Substitutions in a nanobody against a Desulfovibrio thioredoxin domain protein

The target was a thioredoxin domain-containing protein from Desulfovibrio, and the sequence used may represent one domain of it. The site lay along a helix near the C-terminus and extended onto neighbouring loops.

Target sequence: MLSKKLMASFILASSMAAGIVPGMSAVANAVEVTEENLPKLLEKLFRERPELVMDVLRRQSESVLDIAQQGSNLRRQHSLEAQWAQDMKVTKTVKTEGRPVMGSPKAKVRIVAFSDFTCHFCQQASKTVDVILQEYGKDVSLVFKNMPLDDKGPANIASAYFVAISQQSEEKAWQFYKALFADRDKLIAEGETFLKKTAEGLGVDMKRLAKDVHSKKVTDIIAEDQMDAQKLGIEGTPYFLVNNLVVRGALPLDLFKSAIDMALKNSK

Starting nanobody: EVQLVESGGGLVQPGRSLTLSCAASGFTFSNVWSGWYRQAPGKQRELVAAILRKVIDYADSVKGRFTISRDNAKNSIYLQMNSLRPEDTALYYCAAAFRNNIRKYWGQGTQVTVSS

The two are predicted to dock like this:
């Protein structure tokens, strides 16, 4: 009881004014601070003296940014989880037979990547997917579907090289895939010269490759990938199917893992 | 300037056939993804048939009844629609997609109405 009155007097004692004549009872008409009225007193103080709050926030500006970023990340995660709950209800069919597979073909979660070797965000996403494949082991596999976007650069011929190499060796195709994304800037600058050097360095049969890259078989495989992209309404790269879950763009590792974990839970 | 012009729509009885045509200008169909979409009243536009080079795909609802083809000399694609049903009633659009959907062009559409 008494402590509540002492607290109120202490907080508002600086407002003691008028009637400070010695010997006068300058009973501070300080507002008693109680548990009941403190919220209103704080609200009034912050409304009348907003600089007090803003000065604290400015001194803690990096912490305020961290908190805002955490809230933004949680909102994004909740939105994606809601989208993926809807995605689970609709089976999405894509052609994967005869395609090279990284990881176990019996994996419970299959990542189908619609991607372009010259795309900056595809390069970024390939690093995220590499980490996922390492961490999830035999539970996750990758299938690459070609979606070359730039008709004026090396995107089309890079896809043709990947597909042609896969007809010789699945292992060499995945080594080629990694090499192209590792040196995307060289691919863009040097074009087919870089593709030939990379394939030769992997021990690819270069005479067969030269024949196959323009063959009907290779171009039809790429056309099948483009058909699936159109059927799914894909408008950009990278685009991933994590089983039925849709991942658009270069999703950060933690959020991509959330898609993998959700798909794994649903597959059991 | 890229243009797609559809023709061949109309009113037909169930079980009959129609052929839709789409002529292109400003590009050639030979190496460009192209296809037919349809939109029934109150429904979303759906892919019906598509062709890219020699790869062809159909919606399940039309498979075995509809045939897409391309004539490179006339720079046209066609949709042969056999055994038409009332649920095939829709506005049919010709479409071409460059760069895997980044640049998609549409015709104005041609109406197909299947009713007795």
């Amino acid at each position: 009881m008494l402590s509540k009155k002492l607290m109120a007097s202490f907080i508002l004692a600086s407002s003691m004014a008028a009637g400070i004549v010695p010997g006068m009872s300058a009973v501070a008409n300080a507002v008693e601070v109680t548990e009941e009225n403190l919220p209103k007193l704080l609200e009034k103080l912050f409304r009348e003296r907003p600089e007090l709050v803003m000065d604290v926030l400015r001194r803690q500006s990096e912490s305020v940014l961290d908190i805002a970023q955490q809230g933004s990340n949680l909102r994004r995660q909740h939105s994606l989880e809601a989208q993926w709950a809807q995605d689970m209800k609709v089976t999405k069919t894509v052609k994967t037979e005869g395609r090279p597979v990284m990881g176990s073909p019996k994996a419970k979660v299959r990542i189908v990547a619609f991607s372009d070797f010259t795309c900056h965000f595809c390069q970024q996403a390939s690093k995220t997917v590499d980490v996922i494949l390492q961490e999830y082991g035999k539970d996750v596999s990758l299938v690459f579907k070609n979606m070359p976007l730039d008709d004026k650069g090396p995107a089309n011929i890079a896809s043709a090289y990947f597909v042609a190499i896969s007809q010789q060796s699945e292992e060499k195709a995945w080594q080629f895939y990694k090499a192209l994304f590792a040196d995307r800037d060289k691919l863009i600058a040097e074009g087919e010269t870089f593709l030939k050097k990379t394939a030769e360095g992997l021990g690819v049969d270069m005479k067969r490759l030269a024949k196959d890259v323009h063959s009907k078989k290779v171009t039809d495989i790429i056309a099948e990938d483009q058909m699936d992209a159109q059927k799914l309404g894909i408008e950009g790269t990278p685009y991933f199917l994590v089983n039925n879950l849709v991942v658009r763009g270069a999703l950060p590792l933690d959020l991509f893992k959330s898609a993998i974990d959700m798909a794994l839970k649903n597959s059991k | 300037e890229v243009q797609l012009v559809e023709s061949g729509g109309g009113l037909v009885q169930p079980g009959r056939s129609l052929t839709l045509s789409c002529a292109a200008s400003g590009f050639t169909f030979s190496n460009v993804w192209s296809g037919w979409y349809r939109q029934a009243p109150g429904k979303q536009r759906e892919l019906v048939a598509a062709i890219l080079r020699k790869v062809i795909d159909y919606a399940d609802s039309v498979k075995g009844r509809f045939t897409i083809s391309r004539d490179n000399a006339k720079n046209s694609i066609y949709l042969q629609m056999n055994s038409l049903r009332p649920e095939d009633t829709a506005l049919y659009y010709c479409a071409a997609a460059f760069r895997n959907n980044i640049r998609k062009y549409w015709g104005q559409g041609t109406q197909v109405t299947v009713s007795s």

Every structure and outcome here was computed, and none was measured in an assay. Residues are numbered sequentially along each chain, without an antibody numbering scheme.

In the starting model, the nanobody's CDR2 lay along the target helix from K216 to K231. Binder residues W33, A50, V55 and D57 surrounded the target's M227, while CDR3 reached Q230 and the loop residues M147, P148, L149 and I234. Each mutant was made from the running best, initially this design, and compared with it.

Mutant 1. V to P at position 55, in CDR2, was predicted to impair binding severely. The valine had rested against the target's D220, A223, E224 and M227, and with proline the nanobody could no longer be placed reliably. Proline restricts the backbone and removes an amide hydrogen, so it may have distorted the loop that met the helix.

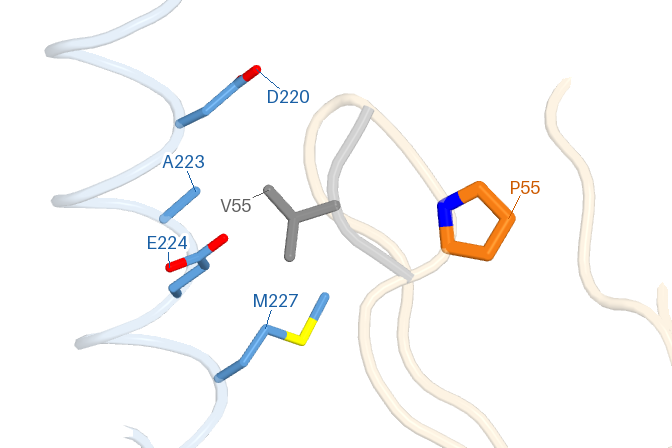
V to P at position 55, overlaid on the earlier pose, with the old side chain in gray, the new one in orange and target residues D220, A223, E224 and M227 in blue. Each close-up shows one of several predicted models, with close polar atoms joined by dashes; the text goes by what most predictions agree on, which may be fewer bonds.

Mutant 2. R to S at position 99, in CDR3, left predicted binding about the same. Both side chains only grazed the target's P148, L149 and D151, so there was probably little to lose. The running best kept its arginine.

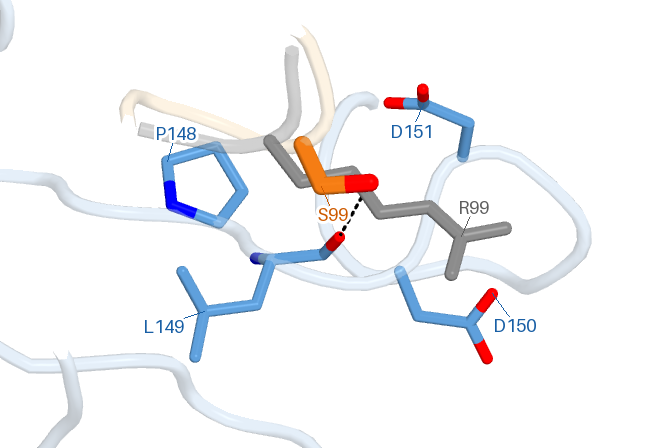
R to S at position 99, beside the target loop from P148 to D151.

Mutant 3. N to G at position 100, also in CDR3, made no appreciable difference to predicted binding. The asparagine had touched the target's M147 and Q226 and formed hydrogen bonds with Q226 and the P148 backbone, whereas glycine only brushed M147 and Q230. The contacts did not explain why that loss was tolerated. The substitution was not kept.

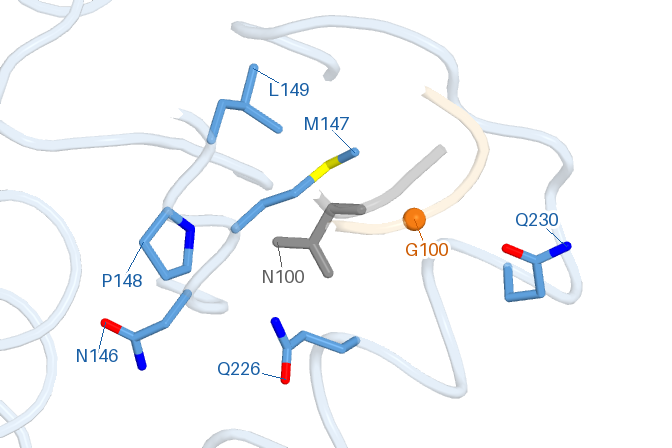
N to G at position 100, with target residues including M147, P148, Q226 and Q230.

Mutant 4. W to Q at position 33, in CDR1, was predicted to impair binding greatly. The tryptophan had lain against the target's M227 and Q230, and the glutamine mutant gave no trustworthy model of the complex. Aromatic rings pair well with methionine, and a flexible polar amide was probably a poor replacement for that surface.

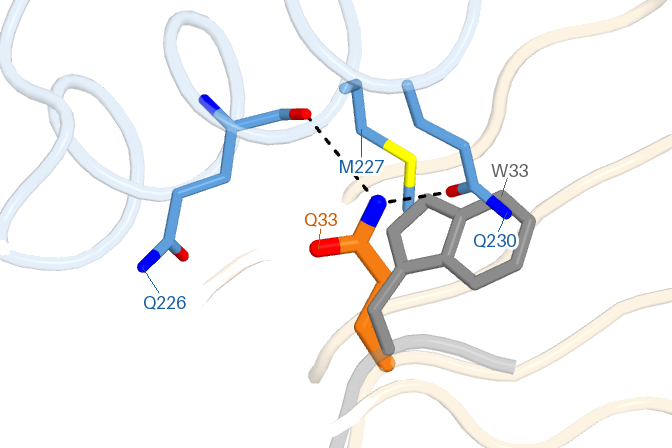
W to Q at position 33, near the target's Q226, M227 and Q230.

Mutant 5. With A to V at position 50, in CDR2, predicted binding was sharply impaired. The alanine's methyl group had sat directly against the target's M227, and no reliable pose remained with valine. The likely explanation was a space too tight for a branched side chain.

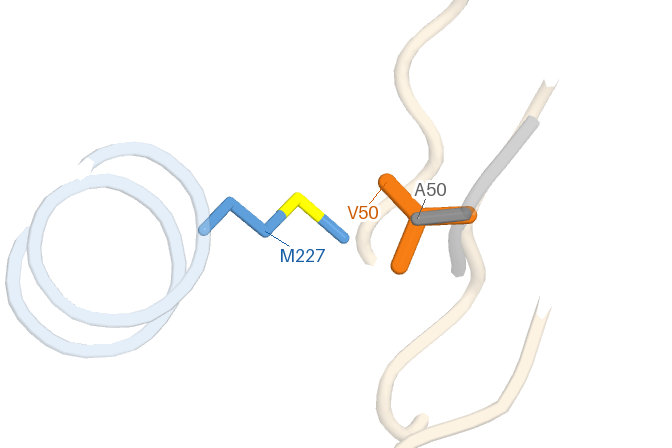
A to V at position 50, next to the target's M227.

Mutant 6. D to T at position 57, in CDR2, and I to T at position 102, in CDR3, were together predicted to impair binding severely. D57 had touched the target's M227 and formed a salt bridge with K231, while I102 had made a hydrophobic contact with L149. The mutant's position on the target was uncertain. Losing the charge, the nonpolar surface or both could have been responsible, since neither substitution was tried alone.

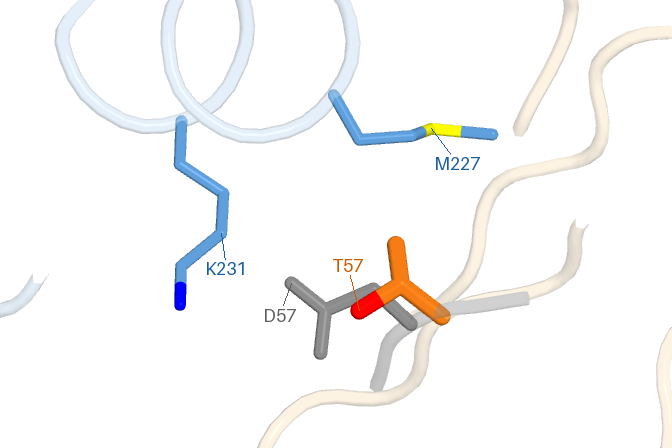
D to T at position 57, with the target's M227 and K231.

Mutant 7. W to F at position 33 was predicted to improve binding, and this became the running best. Phenylalanine preserved the contacts with the target's M227 and Q230. Elsewhere, the binder's D57 and framework residue L47 gained packing against K231, and its N100 shifted its packing from M147 and Q226 to P148. Taken with the glutamine result, this suggested that an aromatic face mattered here and that a smaller ring let the surrounding surfaces settle together better.

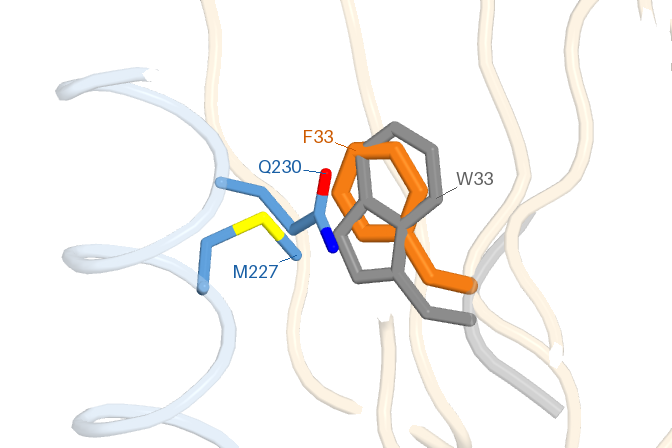
W to F at position 33, beside the target's M227 and Q230.

Mutant 8. L to I at position 52, in CDR2, improved predicted binding and was carried forward with F33. In the running best, leucine had packed only against the target's A223, whereas isoleucine reached A223, Q226 and M227. Branching closer to the backbone apparently suited this face of the helix. The gain came even though the binder's N100 lost its packing and hydrogen bond with P148, and its N101 lost packing against Q230.

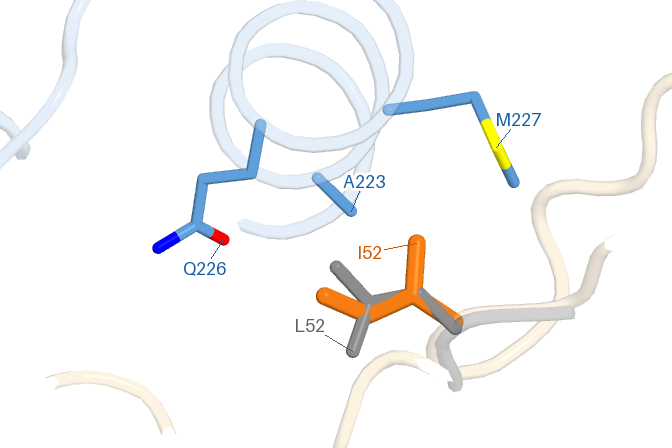
L to I at position 52, with the target's A223, Q226 and M227.

Mutant 9. A to L at position 97, in CDR3, was predicted to impair binding. Alanine had scarcely reached the target's Q230, and leucine pressed against it. However, the binder's L47 lost contact with K231, and its I52 with Q226 and M227. The extra bulk may have propped the nanobody away from the helix, and alanine stayed.

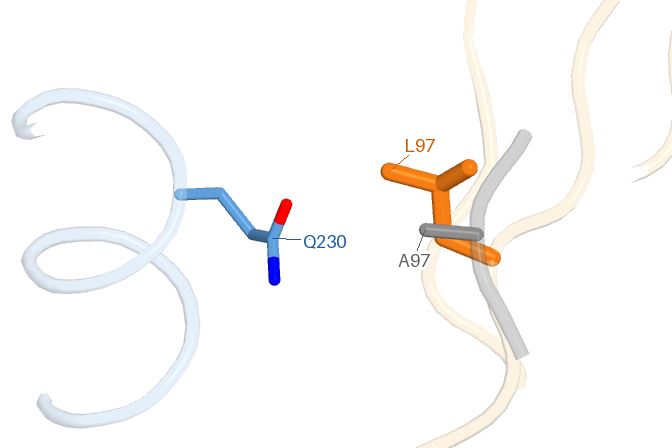
A to L at position 97, next to the target's Q230.

Mutant 10. K to S at position 54, in CDR2, combined with I to L at position 102, was predicted to improve binding, and both joined the running best. The lysine had sat just within reach of the target's K216, placing two positive charges near each other. Serine removed one charge and formed hydrogen bonds with K216 and D220. At position 102, isoleucine had by then packed only against the target's E235, while leucine also met the hydrophobic M147, L149 and I234. Either change could plausibly have helped, and this mutant alone could not separate them.

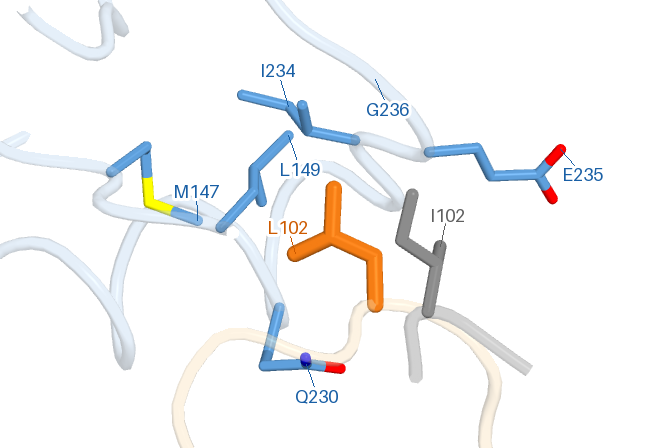
I to L at position 102, among target residues including M147, L149, I234 and E235.

Mutant 11. After N to V at position 100, predicted binding was essentially unchanged. The asparagine now lay against the target's D151 and formed a hydrogen bond with it. Valine kept the packing without that bond, while the binder's R53 gained a hydrogen bond to T219. The bond to D151 may have been worth little, or its loss may have been offset. Asparagine was retained.

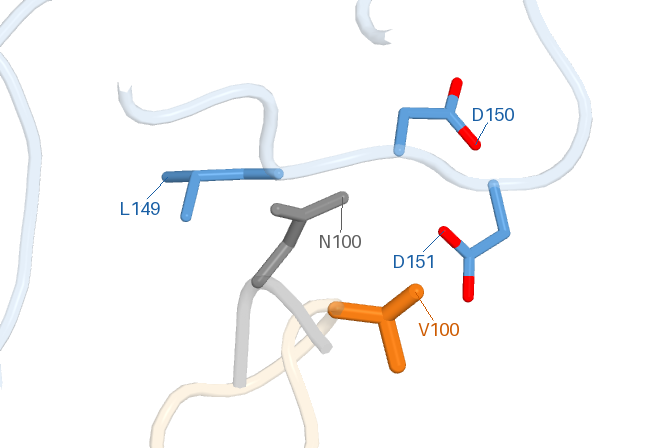
N to V at position 100, with the earlier binder overlaid on the new pose beside the target's L149, D150 and D151.

Mutant 12. N to G at position 100, this time in the updated running best, was predicted neither to improve nor to impair binding appreciably. Glycine gave up the contacts with the target's D151 and only skimmed L149. It was not adopted, but the repeated neutral results suggested that this side chain contributed little.

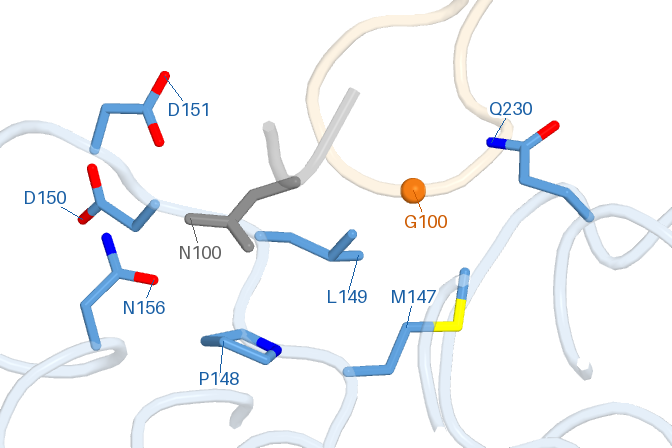
N to G at position 100, with the target loop from M147 to D151, plus N156 and Q230.

Mutant 13. Pairing I to L at position 52 with A to Y at position 97 was predicted to impair binding greatly. Leucine held on to the target's A223 and Q226 but lost M227, and tyrosine leaned on Q230. The binder's L102 also lost M147, and new contacts from its V55 to M227 and its R99 to the P148 backbone did not compensate. Both substitutions may have contributed, since one reversed an earlier gain and the other added bulk where leucine had fared poorly.

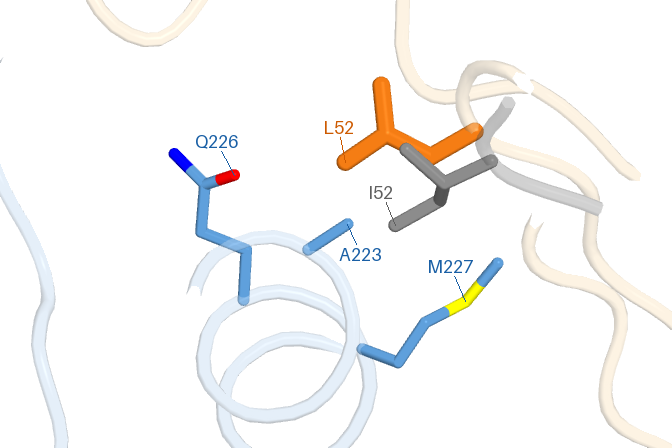
I to L at position 52, beside the target's A223, Q226 and M227.

Mutant 14. D to E at position 57 had little effect on predicted binding. Like aspartate, glutamate lay against the target's M227 and K231 and formed the salt bridge with K231. The binder's R99 also gained a contact with P148. Either length of acidic side chain seemed to serve, and the running best kept aspartate.

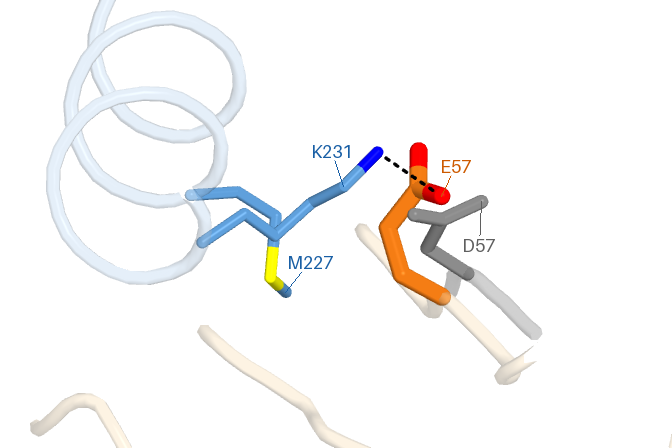
D to E at position 57, with the target's M227 and K231.

Mutant 15. L to I at position 102 left predicted binding about level, so leucine stayed. Isoleucine kept the target's L149 but lost M147, I234 and E235. The binder's R99 also lost a salt bridge with D151, while its N101 gained a backbone hydrogen bond to Q230. Because this reversal retained S54 at no evident cost, the serine probably accounted for most of the gain in mutant 10, despite leucine's broader contacts.

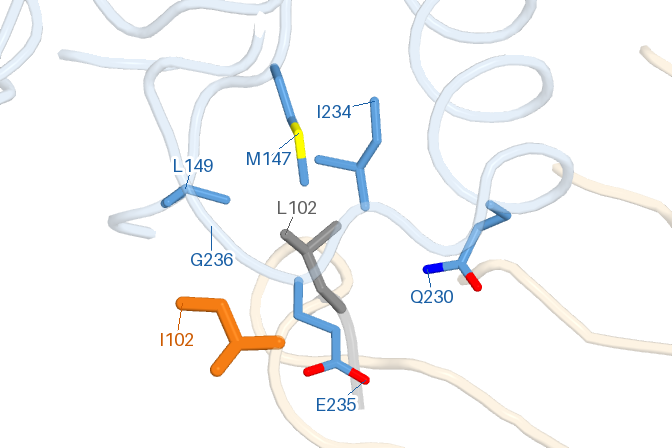
L to I at position 102, among target residues including M147, L149, I234 and E235.

Mutant 16. A to Q at position 97 was predicted to impair binding and was dropped. Where alanine had hardly touched the target's Q230, glutamine packed against it and added a hydrogen bond, so the contacts alone did not explain the result. With both nonpolar leucine and polar glutamine faring worse than alanine, size was the likeliest common cause.

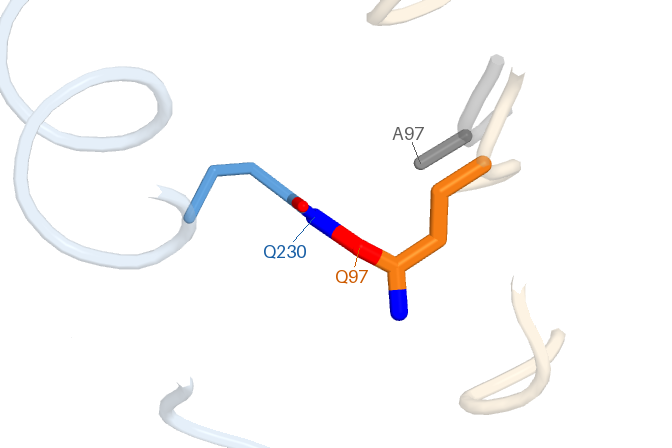
A to Q at position 97, next to the target's Q230.

The best design overall came from mutant 10 and carried W to F at position 33, L to I at position 52, K to S at position 54 and I to L at position 102. It was predicted to bind far better than the starting nanobody, with a confidently modelled interface.

Final nanobody: EVQLVESGGGLVQPGRSLTLSCAASGFTFSNVFSGWYRQAPGKQRELVAAIIRSVIDYADSVKGRFTISRDNAKNSIYLQMNSLRPEDTALYYCAAAFRNNLRKYWGQGTQVTVSS

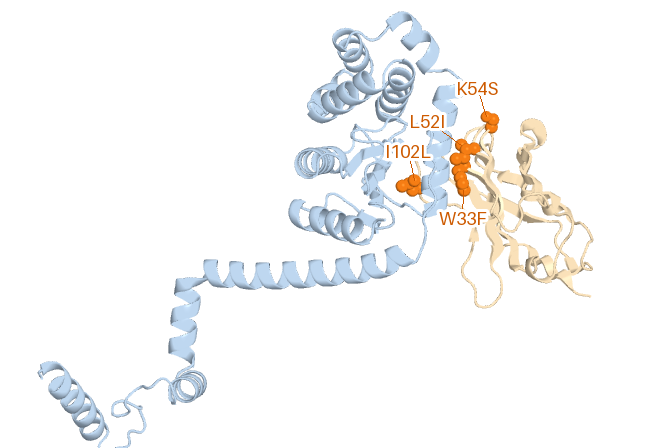
The final complex, with the target in pale blue, the nanobody in pale orange and the side chains that differ from the start as orange spheres.

The predictions favored a close, largely nonpolar fit around the target's M227 and the adjoining helix. On the binder, that meant phenylalanine at 33, a small alanine at 50, isoleucine at 52 and valine at 55. At the ends of this patch, they favored an acidic residue at 57 facing the target's K231, and a small, uncharged hydrogen-bonding residue at 54 facing K216 and D220. In CDR3, alanine was preferred at 97, either leucine or isoleucine served at 102, and position 100 tolerated both replacements tried. The changes to avoid, as modelled, were proline at 55, a polar side chain in place of the ring at 33, added bulk at 50 or 97, the paired threonines at 57 and 102, and probably a positive charge at 54.